Biochemist: The target is the iron ABC transporter substrate-binding protein from Nostocales, possibly just one domain of it.

Target sequence: MGNITFVKENQEVIAADGANLRQKALQNNIDIYKLFGKMMNCGGYGQCGCCVVEVVEGMENLSPRTDAENRLLKKKPENCRLACQTLVNGPVSVVTKP

Starting minibinder: DMKFKSFNEFKAFAKGMMKYLVKNYVKDPDAFVDKAMDKVLARMDKDDLDGAMIALDDVMTEEMAGMPEKDLMRRFPEFMKKLLQ

In silico complex, binder last:
């Protein structure tokens, strides 16, 4: 068990191991989508890439990057993840809409 | 659920959508869209649809930051309805 800290929102969310980062964000009213993503997100299937977050602490507590993330995030810094593809297994701090 | 079958389909959609969203907020919508599209293309590999949606989202967010988000959100379904005719 560990806290997800949403740095911009100054909010901590409790997550059981294996929690999906996108789902925990949405359940807690964390605005993770930019303009186009609000219009046209894929619903968390890892196809559109609109749920990007930057991990500032606790990367070691996250599930491995998926093939979809490797393709979609190749132009983004290595500490970026797709929230829909990320499972949380311990404390982590993320920046939404980086 | 938007998945583009070709790079030309992506470009046509992105240009048409942005032009519709920004009308009456910019003096020359065609010029605005051309510049924005150049920025999108610079952020992705040539003709590579991987990451296209992310690049588009980033550029739209940056270039339209001064426009009312609620109005842009209202215009999107209007554009989609027009597109489907």

Every structure and outcome here is computed, and none has been checked by experiment.

The first mutant changes the binder's methionine 2 to phenylalanine, valine 22 to alanine and threonine 61 to aspartate. Of these, only Thr61 has a steady contact, with the target's Lys34. How does it fare?

Structural biologist: It ranks better and becomes the reference. Phe2 now lies against the target's Met40, as does the binder's Phe13, which leaves target Phe36. Asp61 stays on Lys34, and Ala22 makes no contact. Covering a greasy methionine and placing an acid near a lysine could both help, though the credit can't be divided.

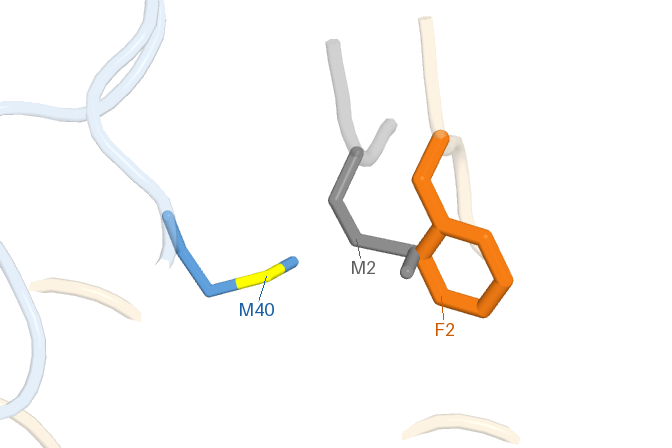
Methionine 2 to phenylalanine beside target Met40, with the old side chain gray, the new one orange and target residues blue. Throughout, dashed lines are the polar contacts of just the one model drawn; some don't hold up in repeat predictions, and the text doesn't count them.

Biochemist: What about aspartate 48 to glutamate with leucine 72 to lysine? Asp48 forms a salt bridge with the target's Lys74, and the binder's Leu72 rests on target Leu35.

Structural biologist: That pair is computed to be strongly unfavorable. Glu48 keeps the bridge and Lys72 still reaches Leu35, but a charge beside that hydrophobic side chain may be costly.

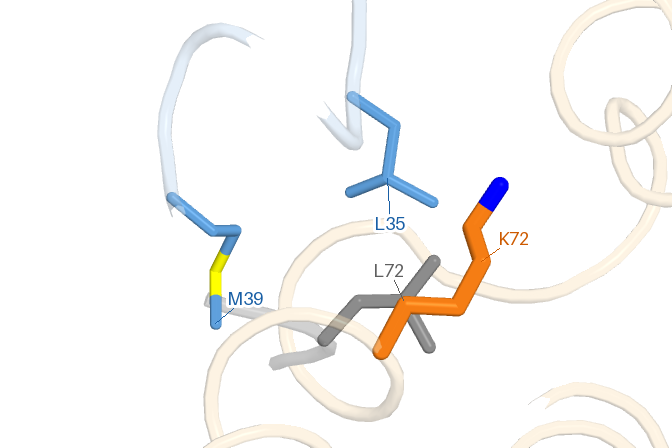
Leucine 72 to lysine, with target Leu35 and Met39.

Biochemist: Suppose we change leucine 21 to phenylalanine, aspartate 58 to asparagine and glutamate 69 to leucine. On the target, Leu21 touches Met39, Asp58 pairs with Lys34 and Lys76, and Glu69 with Lys38.

Structural biologist: The mutant ranks far worse, and no reliable bound arrangement emerges. Removing two acids that face lysines is a plausible cause, though the bulkier Phe21 may contribute.

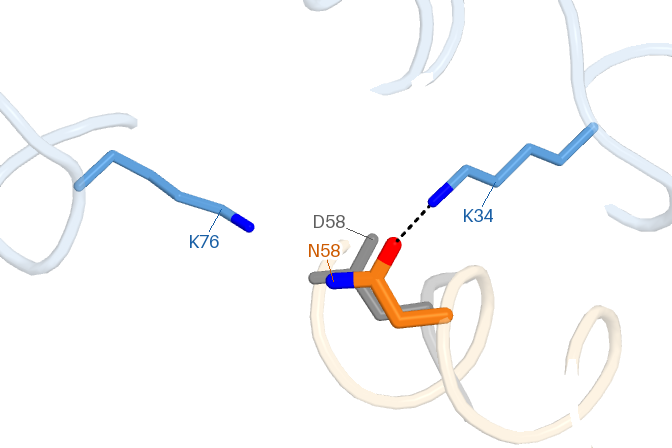
Aspartate 58 to asparagine, with target Lys34 and Lys76.

Biochemist: And aspartate 61 to asparagine, methionine 64 to isoleucine and leucine 72 to phenylalanine? Asp61 sits against the target's Lys34, while the other two share its Leu35.

Structural biologist: Far worse than the reference. Phe72 spreads across the target's Leu35, Phe36 and Met39, but Ile64 loses its contact and the binder's Leu21 leaves Met39. Asn61 remains by Lys34, now uncharged. The ring may displace its neighbors, so touching more residues needn't mean fitting better.

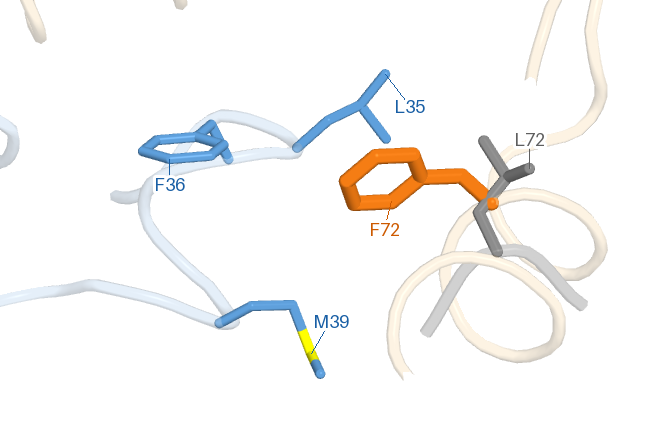
Leucine 72 to phenylalanine, with target Leu35, Phe36 and Met39.

Biochemist: In the binder's loops, take methionine 44 to valine and glycine 66 to aspartate. Met44 grazes the target's Lys75, and Gly66 has no lasting partner.

Structural biologist: The ranking is essentially unchanged, so the reference stays. Neither new residue engages the target, which probably explains the tolerance, although the binder's Asp45 loses its bridge to Lys74.

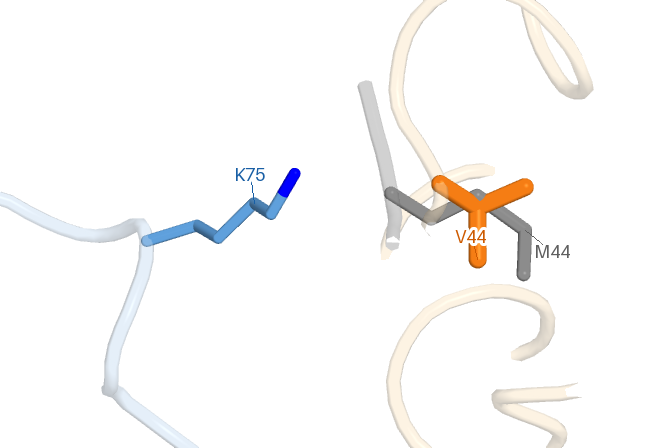
Methionine 44 to valine, with target Lys75.

Biochemist: How about aspartate 1 to glutamate, phenylalanine 13 to tyrosine and arginine 43 to glutamine? Phe13 leans on the target's Met40, while Asp1 and Arg43 only brush its Gln47 and Lys75.

Structural biologist: This one ranks worse. Glu1 and Gln43 stay peripheral, and Tyr13 only skims the target's Phe36 and Met40. Its hydroxyl may suit that nonpolar patch poorly.

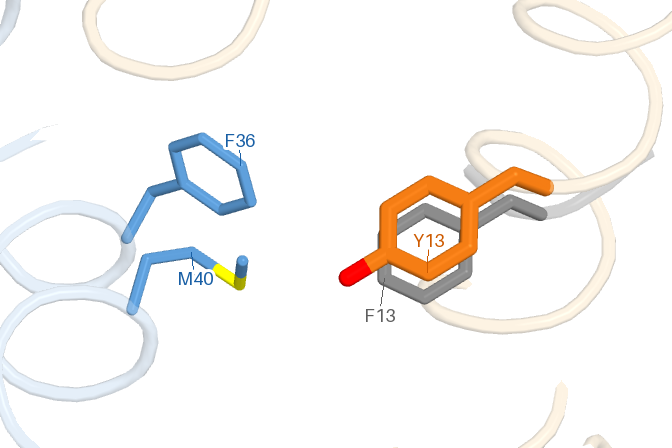
Phenylalanine 13 to tyrosine, with target Phe36 and Met40.

Biochemist: What if two acids trade lengths, aspartate 50 to glutamate and glutamate 69 to aspartate? Asp50 bridges to the target's Arg71 and touches its Leu72, and Glu69 bridges to its Lys38.

Structural biologist: The exchange is computed to be highly unfavorable. Glu50 keeps both partners, but Asp69 has none, and the binder's Met64 and Leu72 come off target Leu35. Aspartate seems too short to reach Lys38, though Glu50 may carry its own cost.

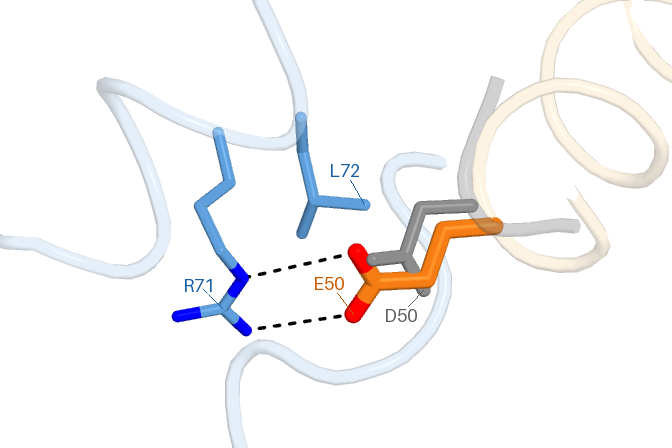
Aspartate 50 to glutamate, with target Arg71 and Leu72.

Biochemist: Take phenylalanine 7 to tyrosine with isoleucine 54 to valine. Phe7 has no steady hold on the target, and Ile54 meets its Gly49 and Leu72.

Structural biologist: These are computed to be favorable, and the mutant becomes the reference. Val54 keeps target Leu72 and gives up Gly49, while Tyr7 makes no contact. The binder's Phe4 now reaches Met40, and its Phe10 reaches Phe36 as Met53 leaves it. A smaller residue at 54 may let the surfaces settle together, or Tyr7 may act through the binder's fold.

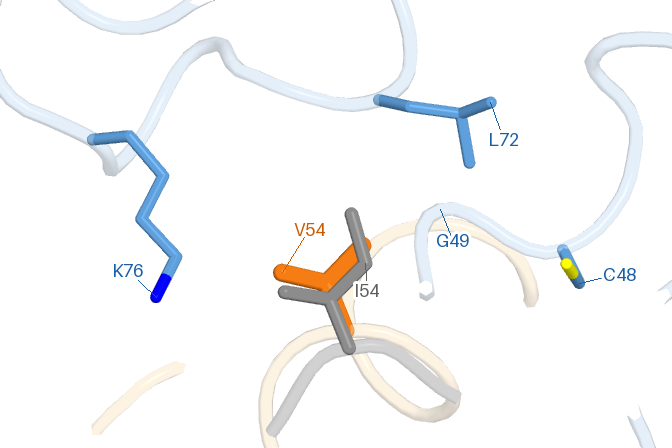
Isoleucine 54 to valine, with target Cys48, Gly49, Leu72 and Lys76.

Biochemist: From there, what do phenylalanine 2 to tyrosine, lysine 3 to glutamate and aspartate 58 to glycine do? On the target, Phe2 covers Met40, Lys3 grazes Gln47, and Asp58 bridges Lys34 and Lys76.

Structural biologist: They rank worse. Tyr2 and Glu3 keep much the same contacts, but Gly58 hardly reaches Lys34, and the binder's Phe10 slips off Phe36. Losing those salt bridges is the likeliest cost, and glycine also tends to loosen a helix.

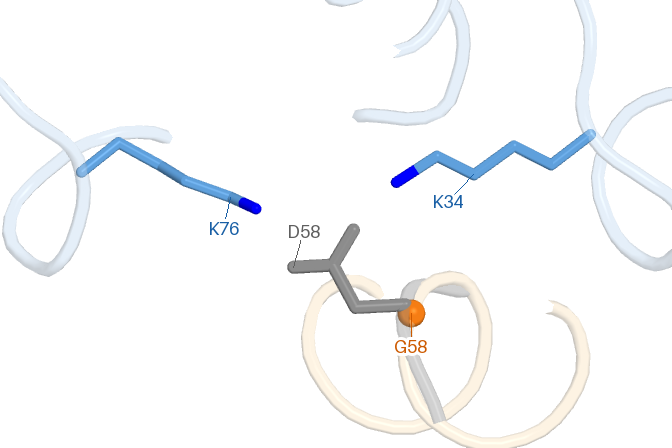
Aspartate 58 to glycine, with target Lys34 and Lys76.

Biochemist: Consider aspartate 48 to tyrosine and aspartate 57 to leucine. Asp48 pairs with the target's Lys74. Asp57 nestles among its Lys34, Phe36 and Cys50, hydrogen-bonding to the backbone of its Gly37.

Structural biologist: The result ranks far worse. Tyr48 finds no partner, and Leu57 touches the target's Phe36 and Met40 but has no side-chain oxygen to accept that hydrogen bond. The binder's Phe4, Phe10 and Phe13 also lose their contacts. The new hydrophobic contacts apparently can't make up for these losses.

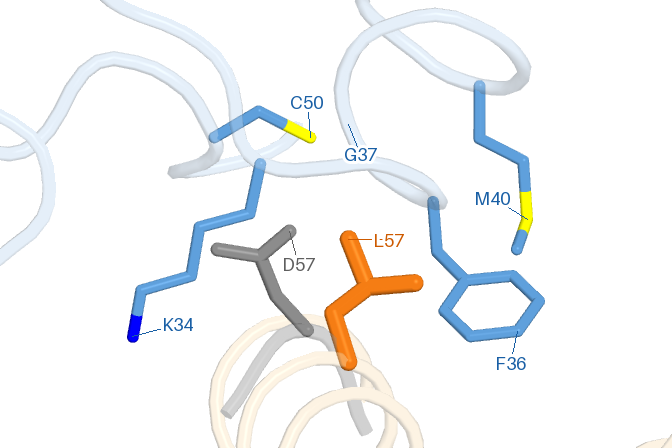
Aspartate 57 to leucine, with target Lys34, Phe36, Gly37, Met40 and Cys50.

Biochemist: And aspartate 45 to leucine, aspartate 57 to glutamate and methionine 60 to proline? Asp45 bridges the target's Lys74 and Lys75, Asp57 holds its Gly37 backbone, and Met60 lies over its Leu35 and Phe36.

Structural biologist: That combination is computed to be very unfavorable, with no dependable model of the complex. Proline could distort the binder's third helix, which carries much of the interface. Leu45 also removes a charge, so Glu57 can't be judged alone.

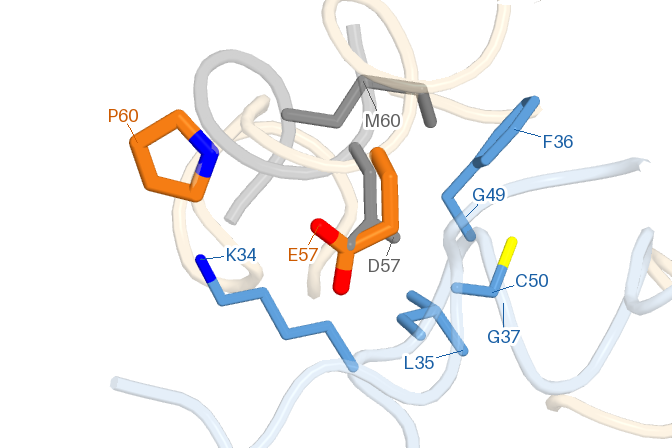
Aspartate 57 to glutamate and methionine 60 to proline, with target Lys34, Leu35, Phe36 and Gly37.

Biochemist: What happens with leucine 21 to threonine and phenylalanine 76 to tyrosine? Both original residues contact the target's Met39, and Phe76 also meets its Met40.

Structural biologist: The ranking drops a long way. Tyr76 retains both methionines, but Thr21 leaves Met39 and merely brushes target Leu35. Both mutations add a hydroxyl to a greasy region, which probably weakens the packing.

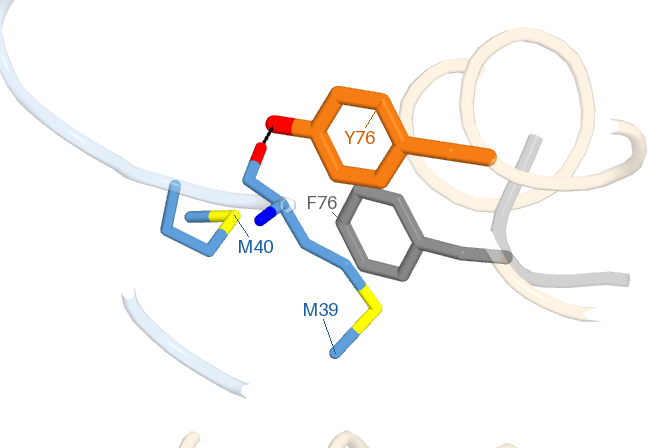
Phenylalanine 76 to tyrosine, with target Met39 and Met40.

Biochemist: Suppose we revert tyrosine 7 to phenylalanine, alanine 22 to valine and aspartate 61 to threonine. Only Asp61 touches the target, at Lys34.

Structural biologist: The reversal ranks much worse. Thr61 still meets Lys34, and the other two remain out of contact, yet the binder's Phe4 and Phe10 disengage. So at least one of the three matters, perhaps the charge at 61, and Phe2 with Val54 isn't sufficient.

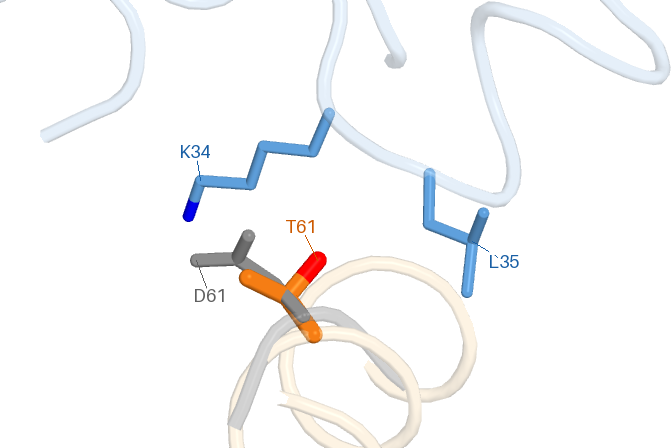
Aspartate 61 to threonine, with target Lys34 and Leu35.

Biochemist: How do aspartate 45 to glutamine, aspartate 50 to glutamate and valine 54 to isoleucine compare? On the target, Asp45 pairs with Lys74 and Lys75, Asp50 with Arg71, and both Asp50 and Val54 touch Leu72.

Structural biologist: They are computed to be markedly unfavorable. Gln45 stays against both lysines but trades the salt bridges for a hydrogen bond to Lys74, and Glu50 keeps its partners. Ile54 regains target Gly49 while the binder's Phe4 and Phe10 let go. Lost charge and added bulk may both count.

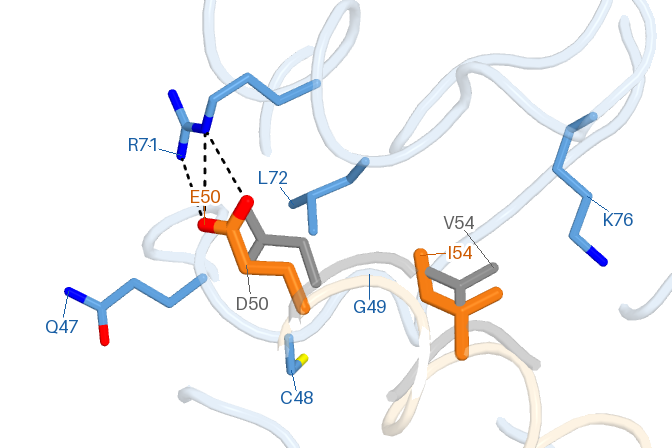
Valine 54 to isoleucine and aspartate 50 to glutamate, with target Gly49, Arg71 and Leu72.

Biochemist: What of valine 54 to isoleucine with aspartate 57 to histidine and glutamate 69 to phenylalanine? The current residues engage the target's Leu72, Gly37 backbone and Lys38, respectively.

Structural biologist: This mutant ranks far below the reference. Ile54 again adds target Gly49. His57 keeps the neighbors of Asp57 but loses the hydrogen bond, and Phe69 lies on target Leu35 and Lys38 without a salt bridge. Filling the space seems a poor substitute for those polar interactions.

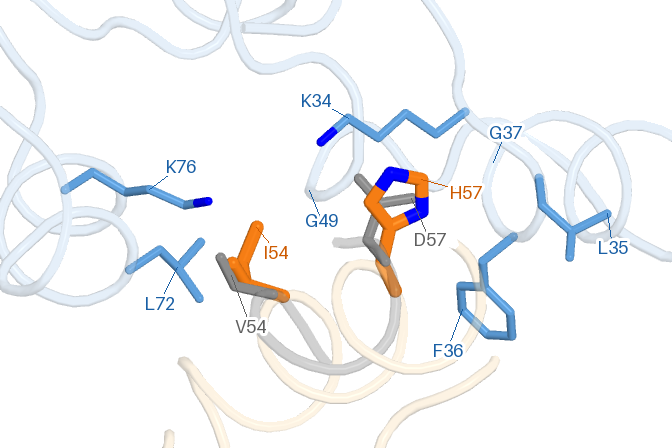
Aspartate 57 to histidine and valine 54 to isoleucine, with target Lys34, Phe36, Gly37, Gly49 and Leu72.

Biochemist: And aspartate 58 to arginine, glutamate 69 to lysine and phenylalanine 76 to tryptophan? The acids pair with the target's Lys34, Lys76 and Lys38, and Phe76 sits on its Met39 and Met40.

Structural biologist: Those are computed to be strongly unfavorable. Trp76 keeps both methionines, but Arg58 puts a positive charge near target Lys76, and Lys69 loses contact. Repulsion in place of attraction is the probable reason.

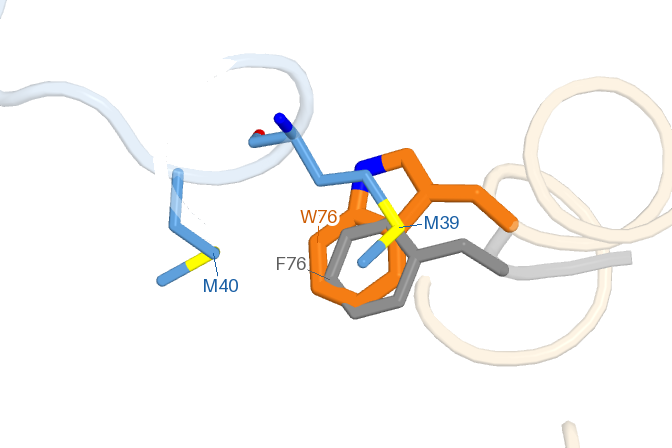
Phenylalanine 76 to tryptophan, with target Met39 and Met40.

Biochemist: Which design comes out on top?

Structural biologist: The one carrying Phe2, Tyr7, Ala22, Val54 and Asp61. It ranks far better than the start, and its interface is predicted with confidence.

Final sequence: DFKFKSYNEFKAFAKGMMKYLAKNYVKDPDAFVDKAMDKVLARMDKDDLDGAMVALDDVMDEEMAGMPEKDLMRRFPEFMKKLLQ

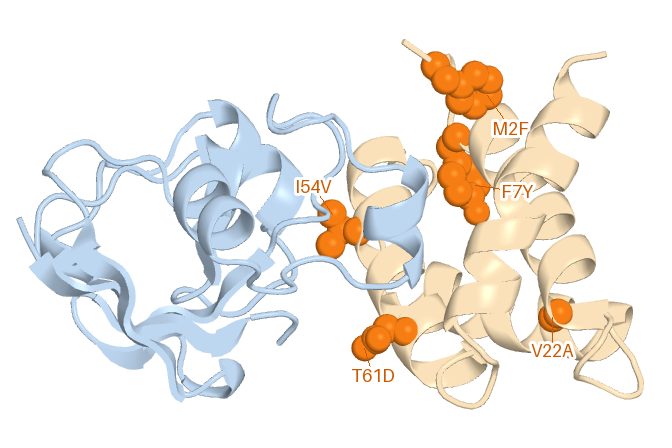
The whole final complex, with the target pale blue, the binder pale orange and side chains that differ from the start as orange spheres.

Biochemist: So what does this target want from a binder?

Structural biologist: The predictions favor nonpolar cover for the target's Leu35, Phe36, Met39 and Met40. The binder supplies it with phenylalanines at 2, 4, 10, 13 and 76, leucines at 21, 56 and 72, and methionines at 17, 60, 64 and 73. A small valine at 54 appears to suit the target's Leu72.

Around that patch, they favor acids facing the target's basic residues: Asp45 and Asp48 for Lys74, with Asp45 also serving Lys75, Asp50 for Arg71, Asp58 for Lys34 and Lys76, Asp61 near Lys34, and the longer Glu69 for Lys38. Asp57 adds the hydrogen bond to the target's Gly37 backbone.

They disfavor neutralizing or reversing those acids, adding polar groups or extra bulk against the hydrophobic patch, and putting proline or glycine in the third helix. Since the mutations all came in groups, these patterns are firmer than the verdict on any single position.